Interviewer: The target is a phosphoribosyltransferase domain-containing protein from Acetoanaerobium: MSCGAACDEDFCEACAEETKLKSPIDRTYACTVYDGVMETMIHGFKYSSKTYLANEFSDILKDKYKSLKLEMDYITTIPSTKKRIQKRGYNHTELLASQLSKKLHLPYIKPLIKIKETKPLASLNPLERFLEINGAFQIDEKTLNLDYKSILLIDDILTTGTTAVEVARALKETYPECKIYLLVLATAKK

The starting minibinder is: MSEERALLEKGVKEYGNDPELARLIDAWAAATDPAERRRLEIAILRQFVRNNRRLLGVDDDDDDDR

Predicted starting complex, target first:
Amino acid sequence: MSCGAACDEDFCEACAEETKLKSPIDRTYACTVYDGVMETMIHGFKYSSKTYLANEFSDILKDKYKSLKLEMDYITTIPSTKKRIQKRGYNHTELLASQLSKKLHLPYIKPLIKIKETKPLASLNPLERFLEINGAFQIDEKTLNLDYKSILLIDDILTTGTTAVEVARALKETYPECKIYLLVLATAKK
Amino acid sequence: MSEERALLEKGVKEYGNDPELARLIDAWAAATDPAERRRLEIAILRQFVRNNRRLLGVDDDDDDDR
Repeated sequence: MSCGAACDEDFCEACAEETKLKSPIDRTYACTVYDGVMETMIHGFKYSSKTYLANEFSDILKDKYKSLKLEMDYITTIPSTKKRIQKRGYNHTELLASQLSKKLHLPYIKPLIKIKETKPLASLNPLERFLEINGAFQIDEKTLNLDYKSILLIDDILTTGTTAVEVARALKETYPECKIYLLVLATAKK
Repeated sequence: MSEERALLEKGVKEYGNDPELARLIDAWAAATDPAERRRLEIAILRQFVRNNRRLLGVDDDDDDDR
């Protein structure tokens, strides 16, 4: 396996520490299964300007949140790069998180920026995914101390969770006492 | 659109083969009015999620496993 560092080919000390650490995500929740129905709907939302689905998706997330009787301090999502935002005009998970924030009356925060353009992770093996996403996020604003706060992290699909794990790792690097709860629309995990 | 329909039908078959979802997909495929198609897409989404509530992480006290 290659991580770009001068180290043991099978295990580098940085990669081994990352793979042996407990997940920085405290709990993970999904609203439903990822299949052809959800794939079709999420694809339309992401790529075909079906923004009317944002209200329905945020209702689904809200219903799951309330059924779990969660009490979170903040909502956030996975940031896009500035270049990606300029190209697309919006971040679809940001739209979900902001609508959910309004529906739950919880503050939406953006404590991180994505500082690295990354390849699509779906085409990469597990170690390549780790190397590609490692270091991609940086604390942007330090106006809130997130230690001892519970943060609801919103994403659309949970496959391997690699990106969400790196977001959570970046947050806990600065705020080691924060609690991070991942909520997604659909999971491919069975 | 043909690819979208096939993908929707695959999802329905994989998760319970609900005849109401099949009916909604048929109506969606036949609809030509964009507002009606959007309404039917919302109905399909709502019905699928209702049928396939799954929990990850937190204990689920419901006896039904869907």

Designer: All structures and binding outcomes here are computed, and would need experiments to confirm them.

Interviewer: Step one edits the starting binder, our first parent, with Leu7Phe, Leu8Glu and Glu41Arg. The leucines touch the target's Gly36 to Thr40 stretch, and Glu41 salt-bridges target Lys50. How is binding affected?

Designer: Very negatively, by prediction. No reliable pose emerges. Arginine facing lysine, or charge at a nonpolar contact, could be responsible.

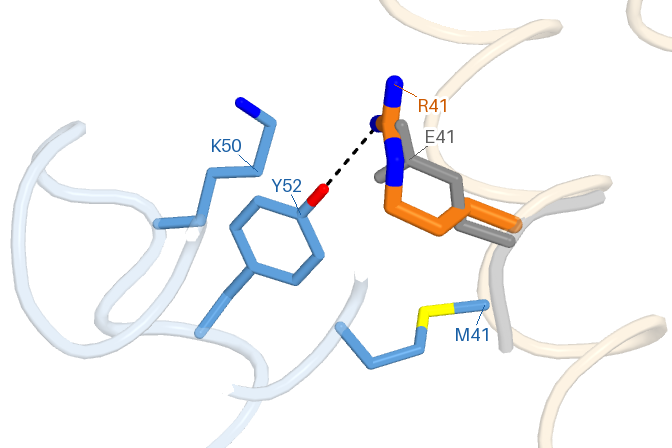
Glu41Arg near target Met41, Lys50 and Tyr52, with the old side chain gray, the new orange and the target blue. Here and below, any dashes link polar atoms that lie close in one sampled model; the text counts only contacts that most of the models share.

Interviewer: Val49Arg replaces a helix 3 valine lying against target Thr32 and Ile60. Does it help or harm?

Designer: It helps predicted binding, and this becomes the parent. The pose shifts, and arginine keeps target Ile60 while salt-bridging Asp59 and Asp63. Here that pairing probably outweighs repulsion from target Lys62.

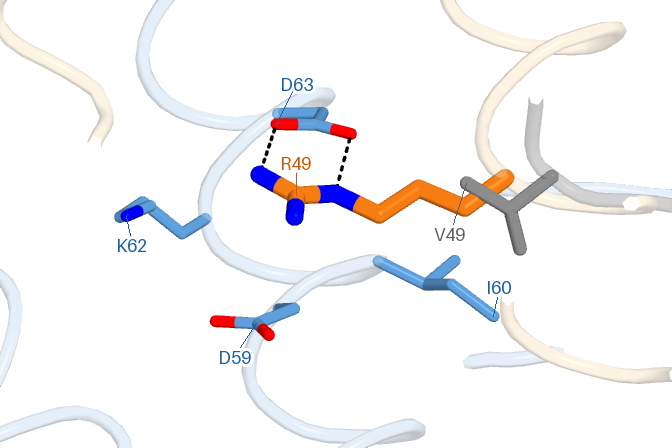
Val49Arg near target Asp59, Ile60, Lys62 and Asp63, overlaid on the new pose.

Interviewer: Next come Leu7Asn, Leu56Asn and Asp63Gln. Leu7 touches target Glu39, Leu56 meets target Asp63, Lys64 and Ser67, and binder Asp63 grazes target Lys62. Better, worse or tie?

Designer: A predicted tie, so the parent stays. Asn7 touches target Gly36 and the other two lose contact, suggesting some tolerance at these positions.

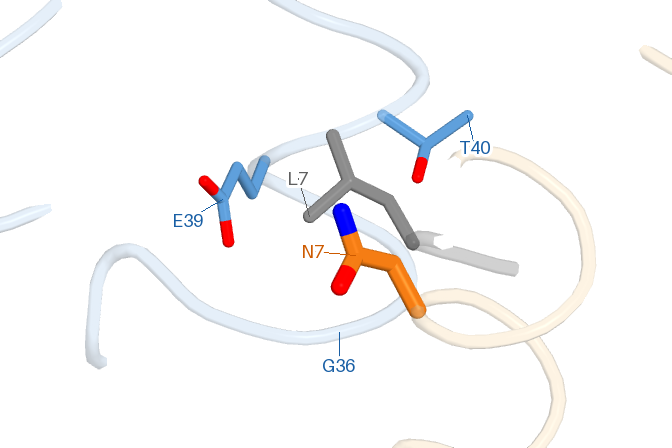
Leu7Asn near target Gly36, Glu39 and Thr40.

Interviewer: Take Glu14Arg, Leu45Met and Asp64Phe. Loop residue Glu14 sits near target Asp35, Leu45 contacts target Met41, Leu53, Glu56 and Phe57, and Asp64 skims target Lys62. Bad news?

Designer: No, predicted binding rises, and all three carry forward. Arg14 salt-bridges target Asp35, Met45 keeps those contacts except Leu53, and Phe64 has no steady partner. Turning repulsion into attraction is plausibly useful, though not isolated here.

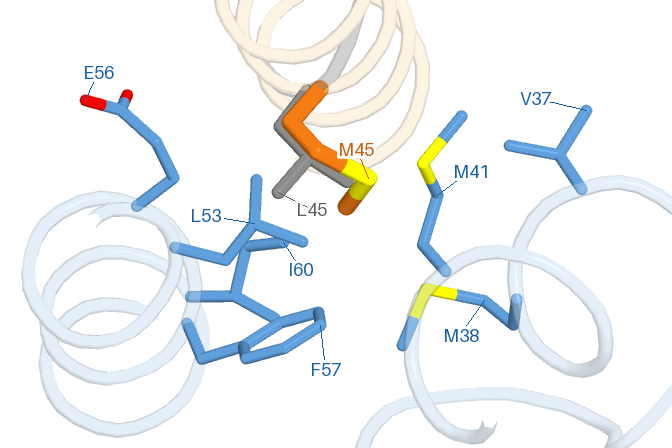
Leu45Met near target Met41, Leu53, Glu56 and Phe57.

Interviewer: Met45Leu, Arg49Val and Asn52Gln replace that methionine, the arginine bridging target Asp59 and Asp63, and an asparagine brushing target Thr32. Positive, negative or null?

Designer: Strongly negative for predicted affinity. In a shifted pose, Leu45 and Val49 touch target Ile60, and Gln52 meets target Thr32 and Val33. The lost salt bridges may contribute, but so may the repacking.

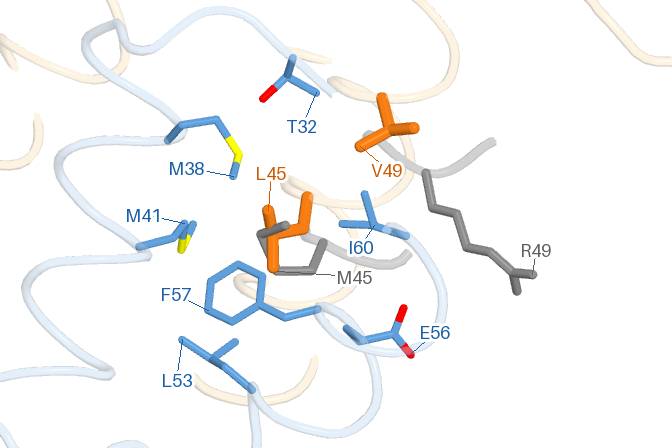
Met45Leu and Arg49Val near target Met38, Phe57 and Ile60.

Interviewer: Consider Glu4Ile, Leu21Ile and Arg53Asp. Glu4 touches target Thr40, Leu21 grazes target Val37, and Arg53 salt-bridges target Asp63. Does this at least match the parent?

Designer: No, it is predicted to fall far short, without a dependable pose. Placing aspartate opposite aspartate is one suspect.

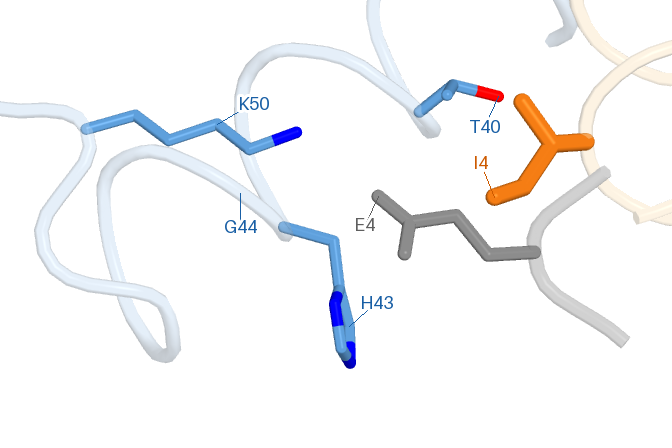
Glu4Ile near target Thr40 and Lys50, overlaid on the parent's pose.

Interviewer: Now Leu8Met, Asn52Leu and Leu55Met. Leu8 rests on target Val37 and Thr40, Asn52 brushes target Thr32 and Ile60, and Leu55 lacks steady contact. How does binding respond?

Designer: Positively in the model, giving a new parent. Met8 adds target Met41 and a backbone-to-backbone hydrogen bond with Val37. Leu52 settles against target Thr32 and Ile60, while Met55 stays unengaged. Fuller nonpolar packing may explain the joint gain.

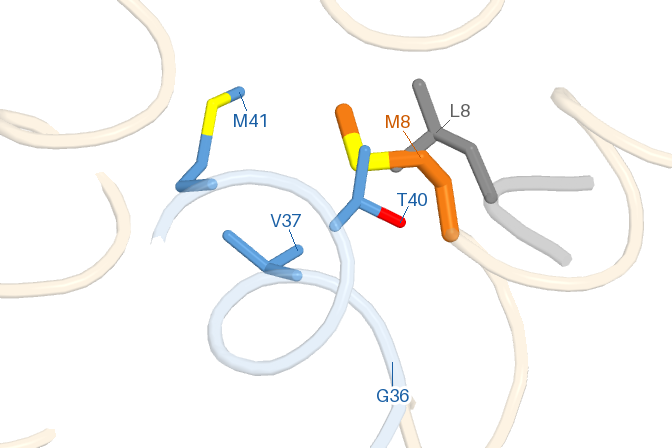
Leu8Met near target Val37, Thr40 and Met41.

Interviewer: Do Arg53Pro, Val58Glu and Asp65Ser help or harm? Arg53 pairs with target Asp63, Val58 skims target Ser67, and Asp65 has no steady partner.

Designer: They harm predicted binding. The salt bridge disappears, Glu58 only grazes target Lys64, and binder Met8 loses its hydrogen bond. Proline may also distort helix 3.

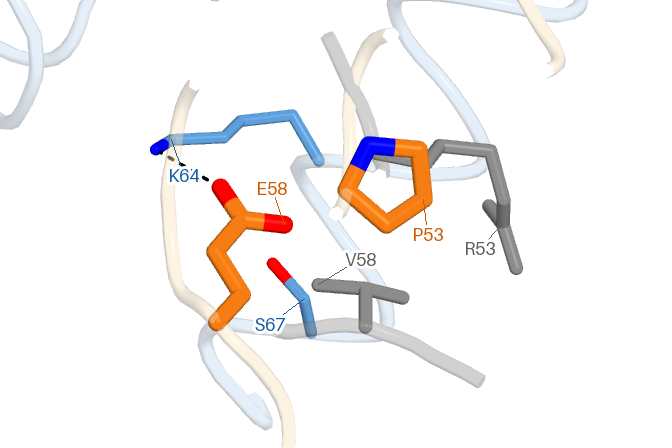
Val58Glu and Arg53Pro with target Lys64 and Ser67, overlaid on the new pose.

Interviewer: Tag Leu7Gln, Gln47Arg and Val58Leu as better, worse or tie. Leu7 lightly touches target Glu39, Gln47 lacks steady contact, and Val58 skims target Ser67.

Designer: Better by prediction, and all three are kept. Gln7 hydrogen-bonds to target Glu39, Leu58 lies against target Asp63 and Ser67, and Arg47 remains unengaged. Firming up either marginal contact could account for it.

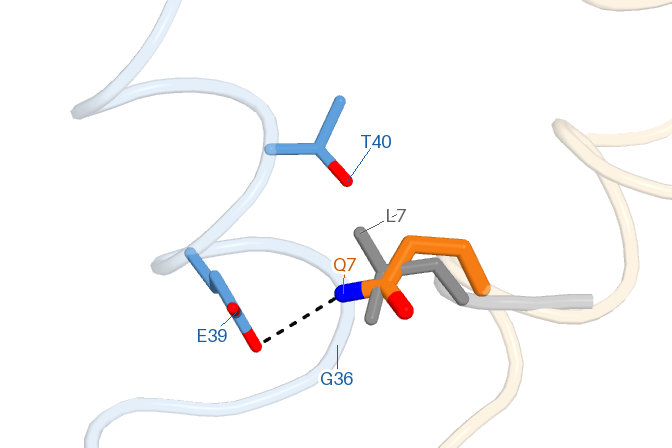
Leu7Gln near target Gly36, Glu39 and Thr40.

Interviewer: Lys13Asp reverses a loop charge with no steady target contact. Is that bad news?

Designer: No, the prediction is neutral, and the parent stays. Aspartate finds no partner either, which is probably why.

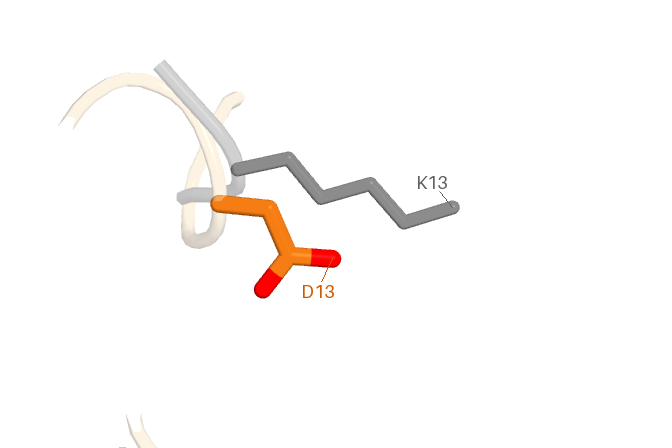
Lys13Asp, with no target residue close enough to draw.

Interviewer: Rate Lys13Asp, Ala22Glu and Asp63Pro together. None of these binder positions steadily touches the target.

Designer: Most likely null for predicted affinity, so none is kept. They stay off the interface, and binder Met8 loses its hydrogen bond without evident cost.

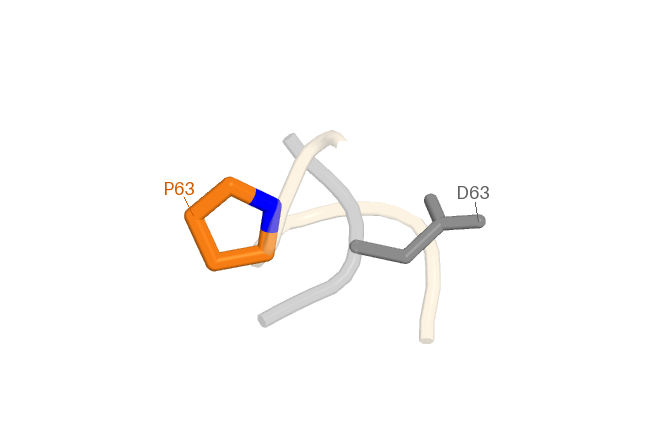
Binder Asp63Pro, with no target residue close enough to draw.

Interviewer: Arg14Glu, Glu41Tyr and Arg49Val replace the salt-bridge partners of target Asp35, Lys50, and Asp59 plus Asp63, respectively. Does this clear the parent's bar?

Designer: No, predicted binding falls far below it, and the pose is uncertain. Removing several charge pairs while restoring an acid near target Asp35 is probably too much.

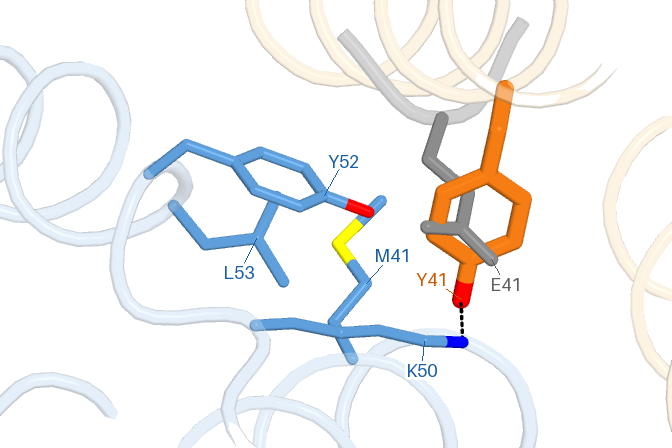
Glu41Tyr near target Met41, Lys50 and Tyr52.

Interviewer: What do Arg49Val, Leu58Ile and Asp60Pro do to binding? Arg49 bridges target Asp59 and Asp63, Leu58 touches target Asp63 and Ser67, and Asp60 is unengaged.

Designer: Little, by prediction, so the parent stays. Val49 contacts target Glu56 and Ile60, and Ile58 only brushes target Asp63. A new salt bridge from binder Asp63 to target Lys62 may offset the missing arginine.

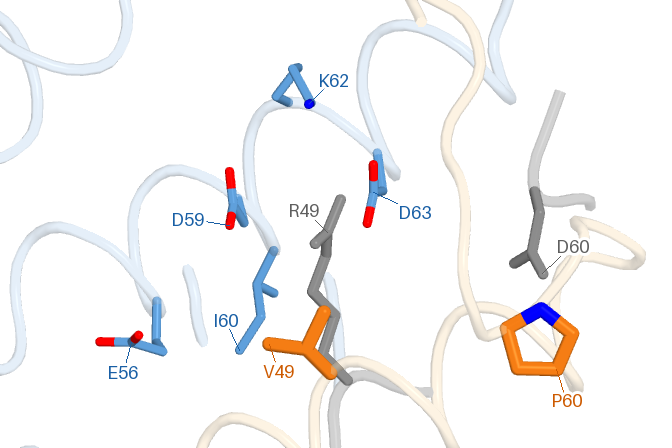
Arg49Val and Asp60Pro with target Glu56, Asp59, Ile60, Lys62 and Asp63.

Interviewer: Take Tyr15Phe, Ile42His and Arg49Ile. Tyr15 grazes target Thr32 and Val33, Ile42 rests on target Tyr52, and Arg49 holds its salt bridges. Plainly, help or harm?

Designer: Large predicted harm, with no trustworthy pose. Lost charge pairs and a more polar neighbor for target Tyr52 are possible causes.

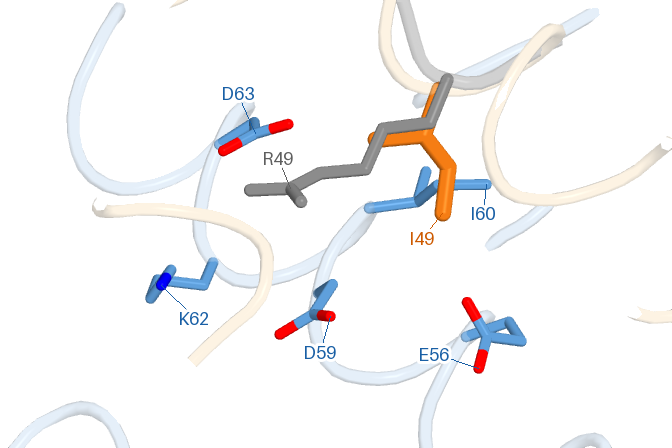
Arg49Ile near target Asp59, Ile60 and Asp63, overlaid on the parent's pose.

Interviewer: Ile44Met changes a helix 3 residue nestled against target Val37 and Met41. Better, worse or tie?

Designer: Worse in the model. Methionine keeps target Met41 but loses Val37, which binder Ile25 now touches. The branched isoleucine probably fits this patch better.

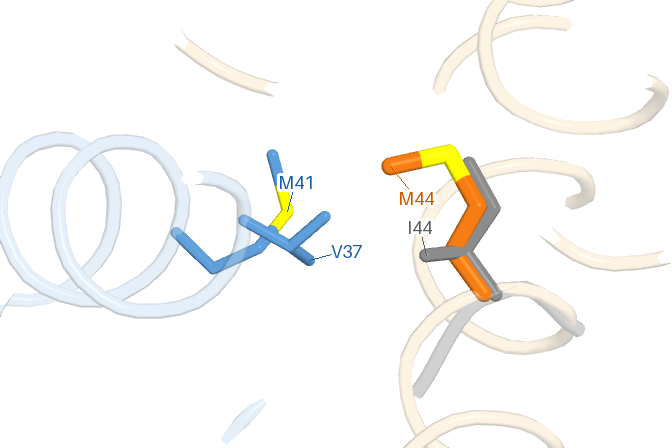
Ile44Met near target Val37 and Met41.

Interviewer: Are Arg49Val, Arg53Leu and Leu56Ile bad news? Both arginines pair with target Asp63, and Leu56 touches target Asp63, Lys64 and Ser67.

Designer: Yes, predicted binding suffers greatly, and no convincing pose remains. Losing both arginines may leave the target's acidic patch unpaired, though Ile56 could contribute.

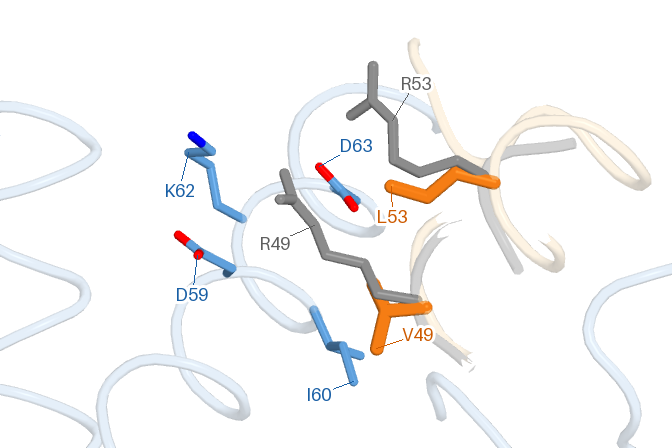
Arg49Val and Arg53Leu near target Asp59 and Asp63, overlaid on the parent's pose.

Interviewer: Arg37Lys alters a helix 3 position without steady target contact. Positive, negative or null?

Designer: Null, as computed, and it isn't kept. Lysine preserves the charge and likewise finds no target partner.

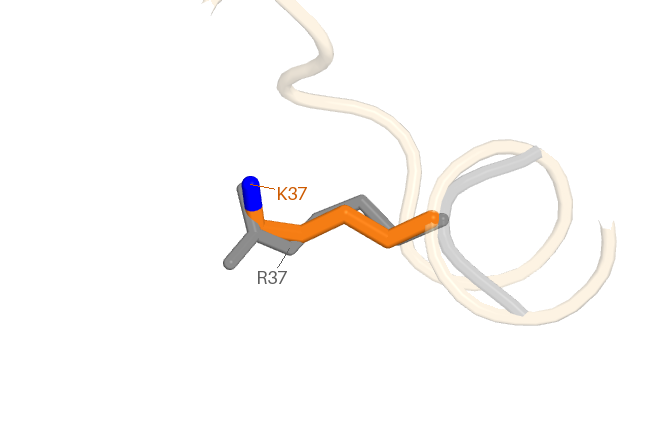
Arg37Lys, with no target residue close enough to draw.

Interviewer: Arg14Gly removes a side chain that touches target Val33 and salt-bridges Asp35. Is it at least as good as the parent?

Designer: No, predicted binding falls short. Both contacts vanish, as do binder Met8's hydrogen bond and Ile44's packing with target Val37. This single edit suggests Arg14 anchors the loop, though glycine's flexibility may also matter.

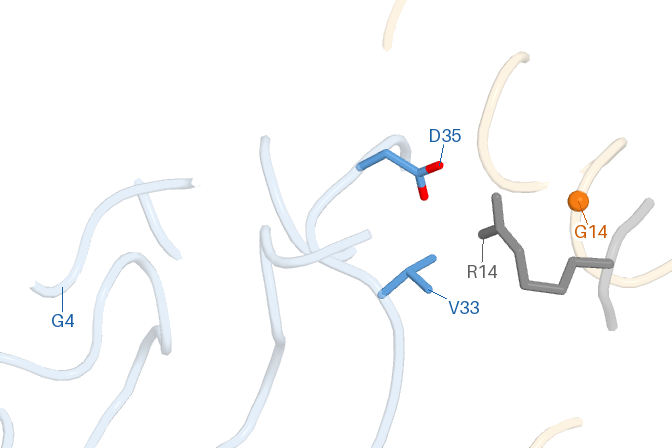
Arg14Gly near target Val33 and Asp35.

Interviewer: Which design is best overall?

Designer: The parent from step nine, predicted to bind far better than the start. It carries Leu7Gln, Leu8Met, Glu14Arg, Leu45Met, Gln47Arg, Val49Arg, Asn52Leu, Leu55Met, Val58Leu and Asp64Phe: MSEERAQMEKGVKRYGNDPELARLIDAWAAATDPAERRRLEIAIMRRFRRNLRRMLGLDDDDDFDR

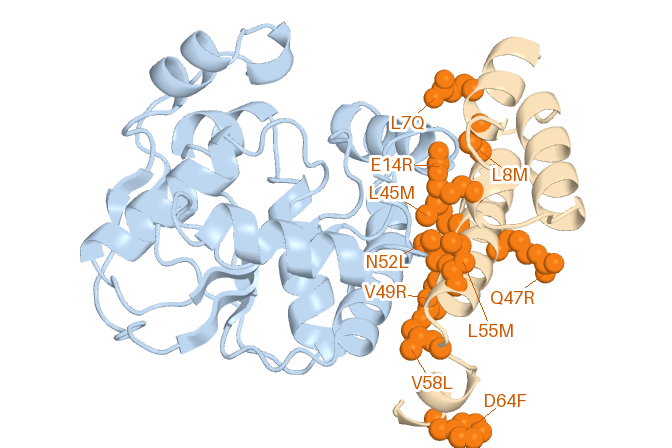
The final complex, with the target pale blue, the binder pale orange and changed side chains as orange spheres.

Interviewer: What does this target want from a binder?

Designer: The predictions favor a nonpolar center, with binder Met8, Ile44, Met45, Phe48 and Leu52 covering target Val37, Met38, Met41, Phe57 and Ile60. Around it they favor complementary charges: Arg14 for target Asp35, Glu41 for target Lys50, Arg46 for target Glu56, and Arg49 and Arg53 for the target's Asp59 and Asp63 patch. At the edges, Gln7 hydrogen-bonds to target Glu39, and Leu56 and Leu58 meet target Ser67.

Single edits support Arg14, Ile44 and Arg49, although one combination loses Arg49 without predicted cost. The rest depends on grouped edits or modelled contacts. The predictions argue against acids facing the target's aspartates, removing several salt-bridging residues together, methionine at binder position 44 and, less certainly, proline within helix 3.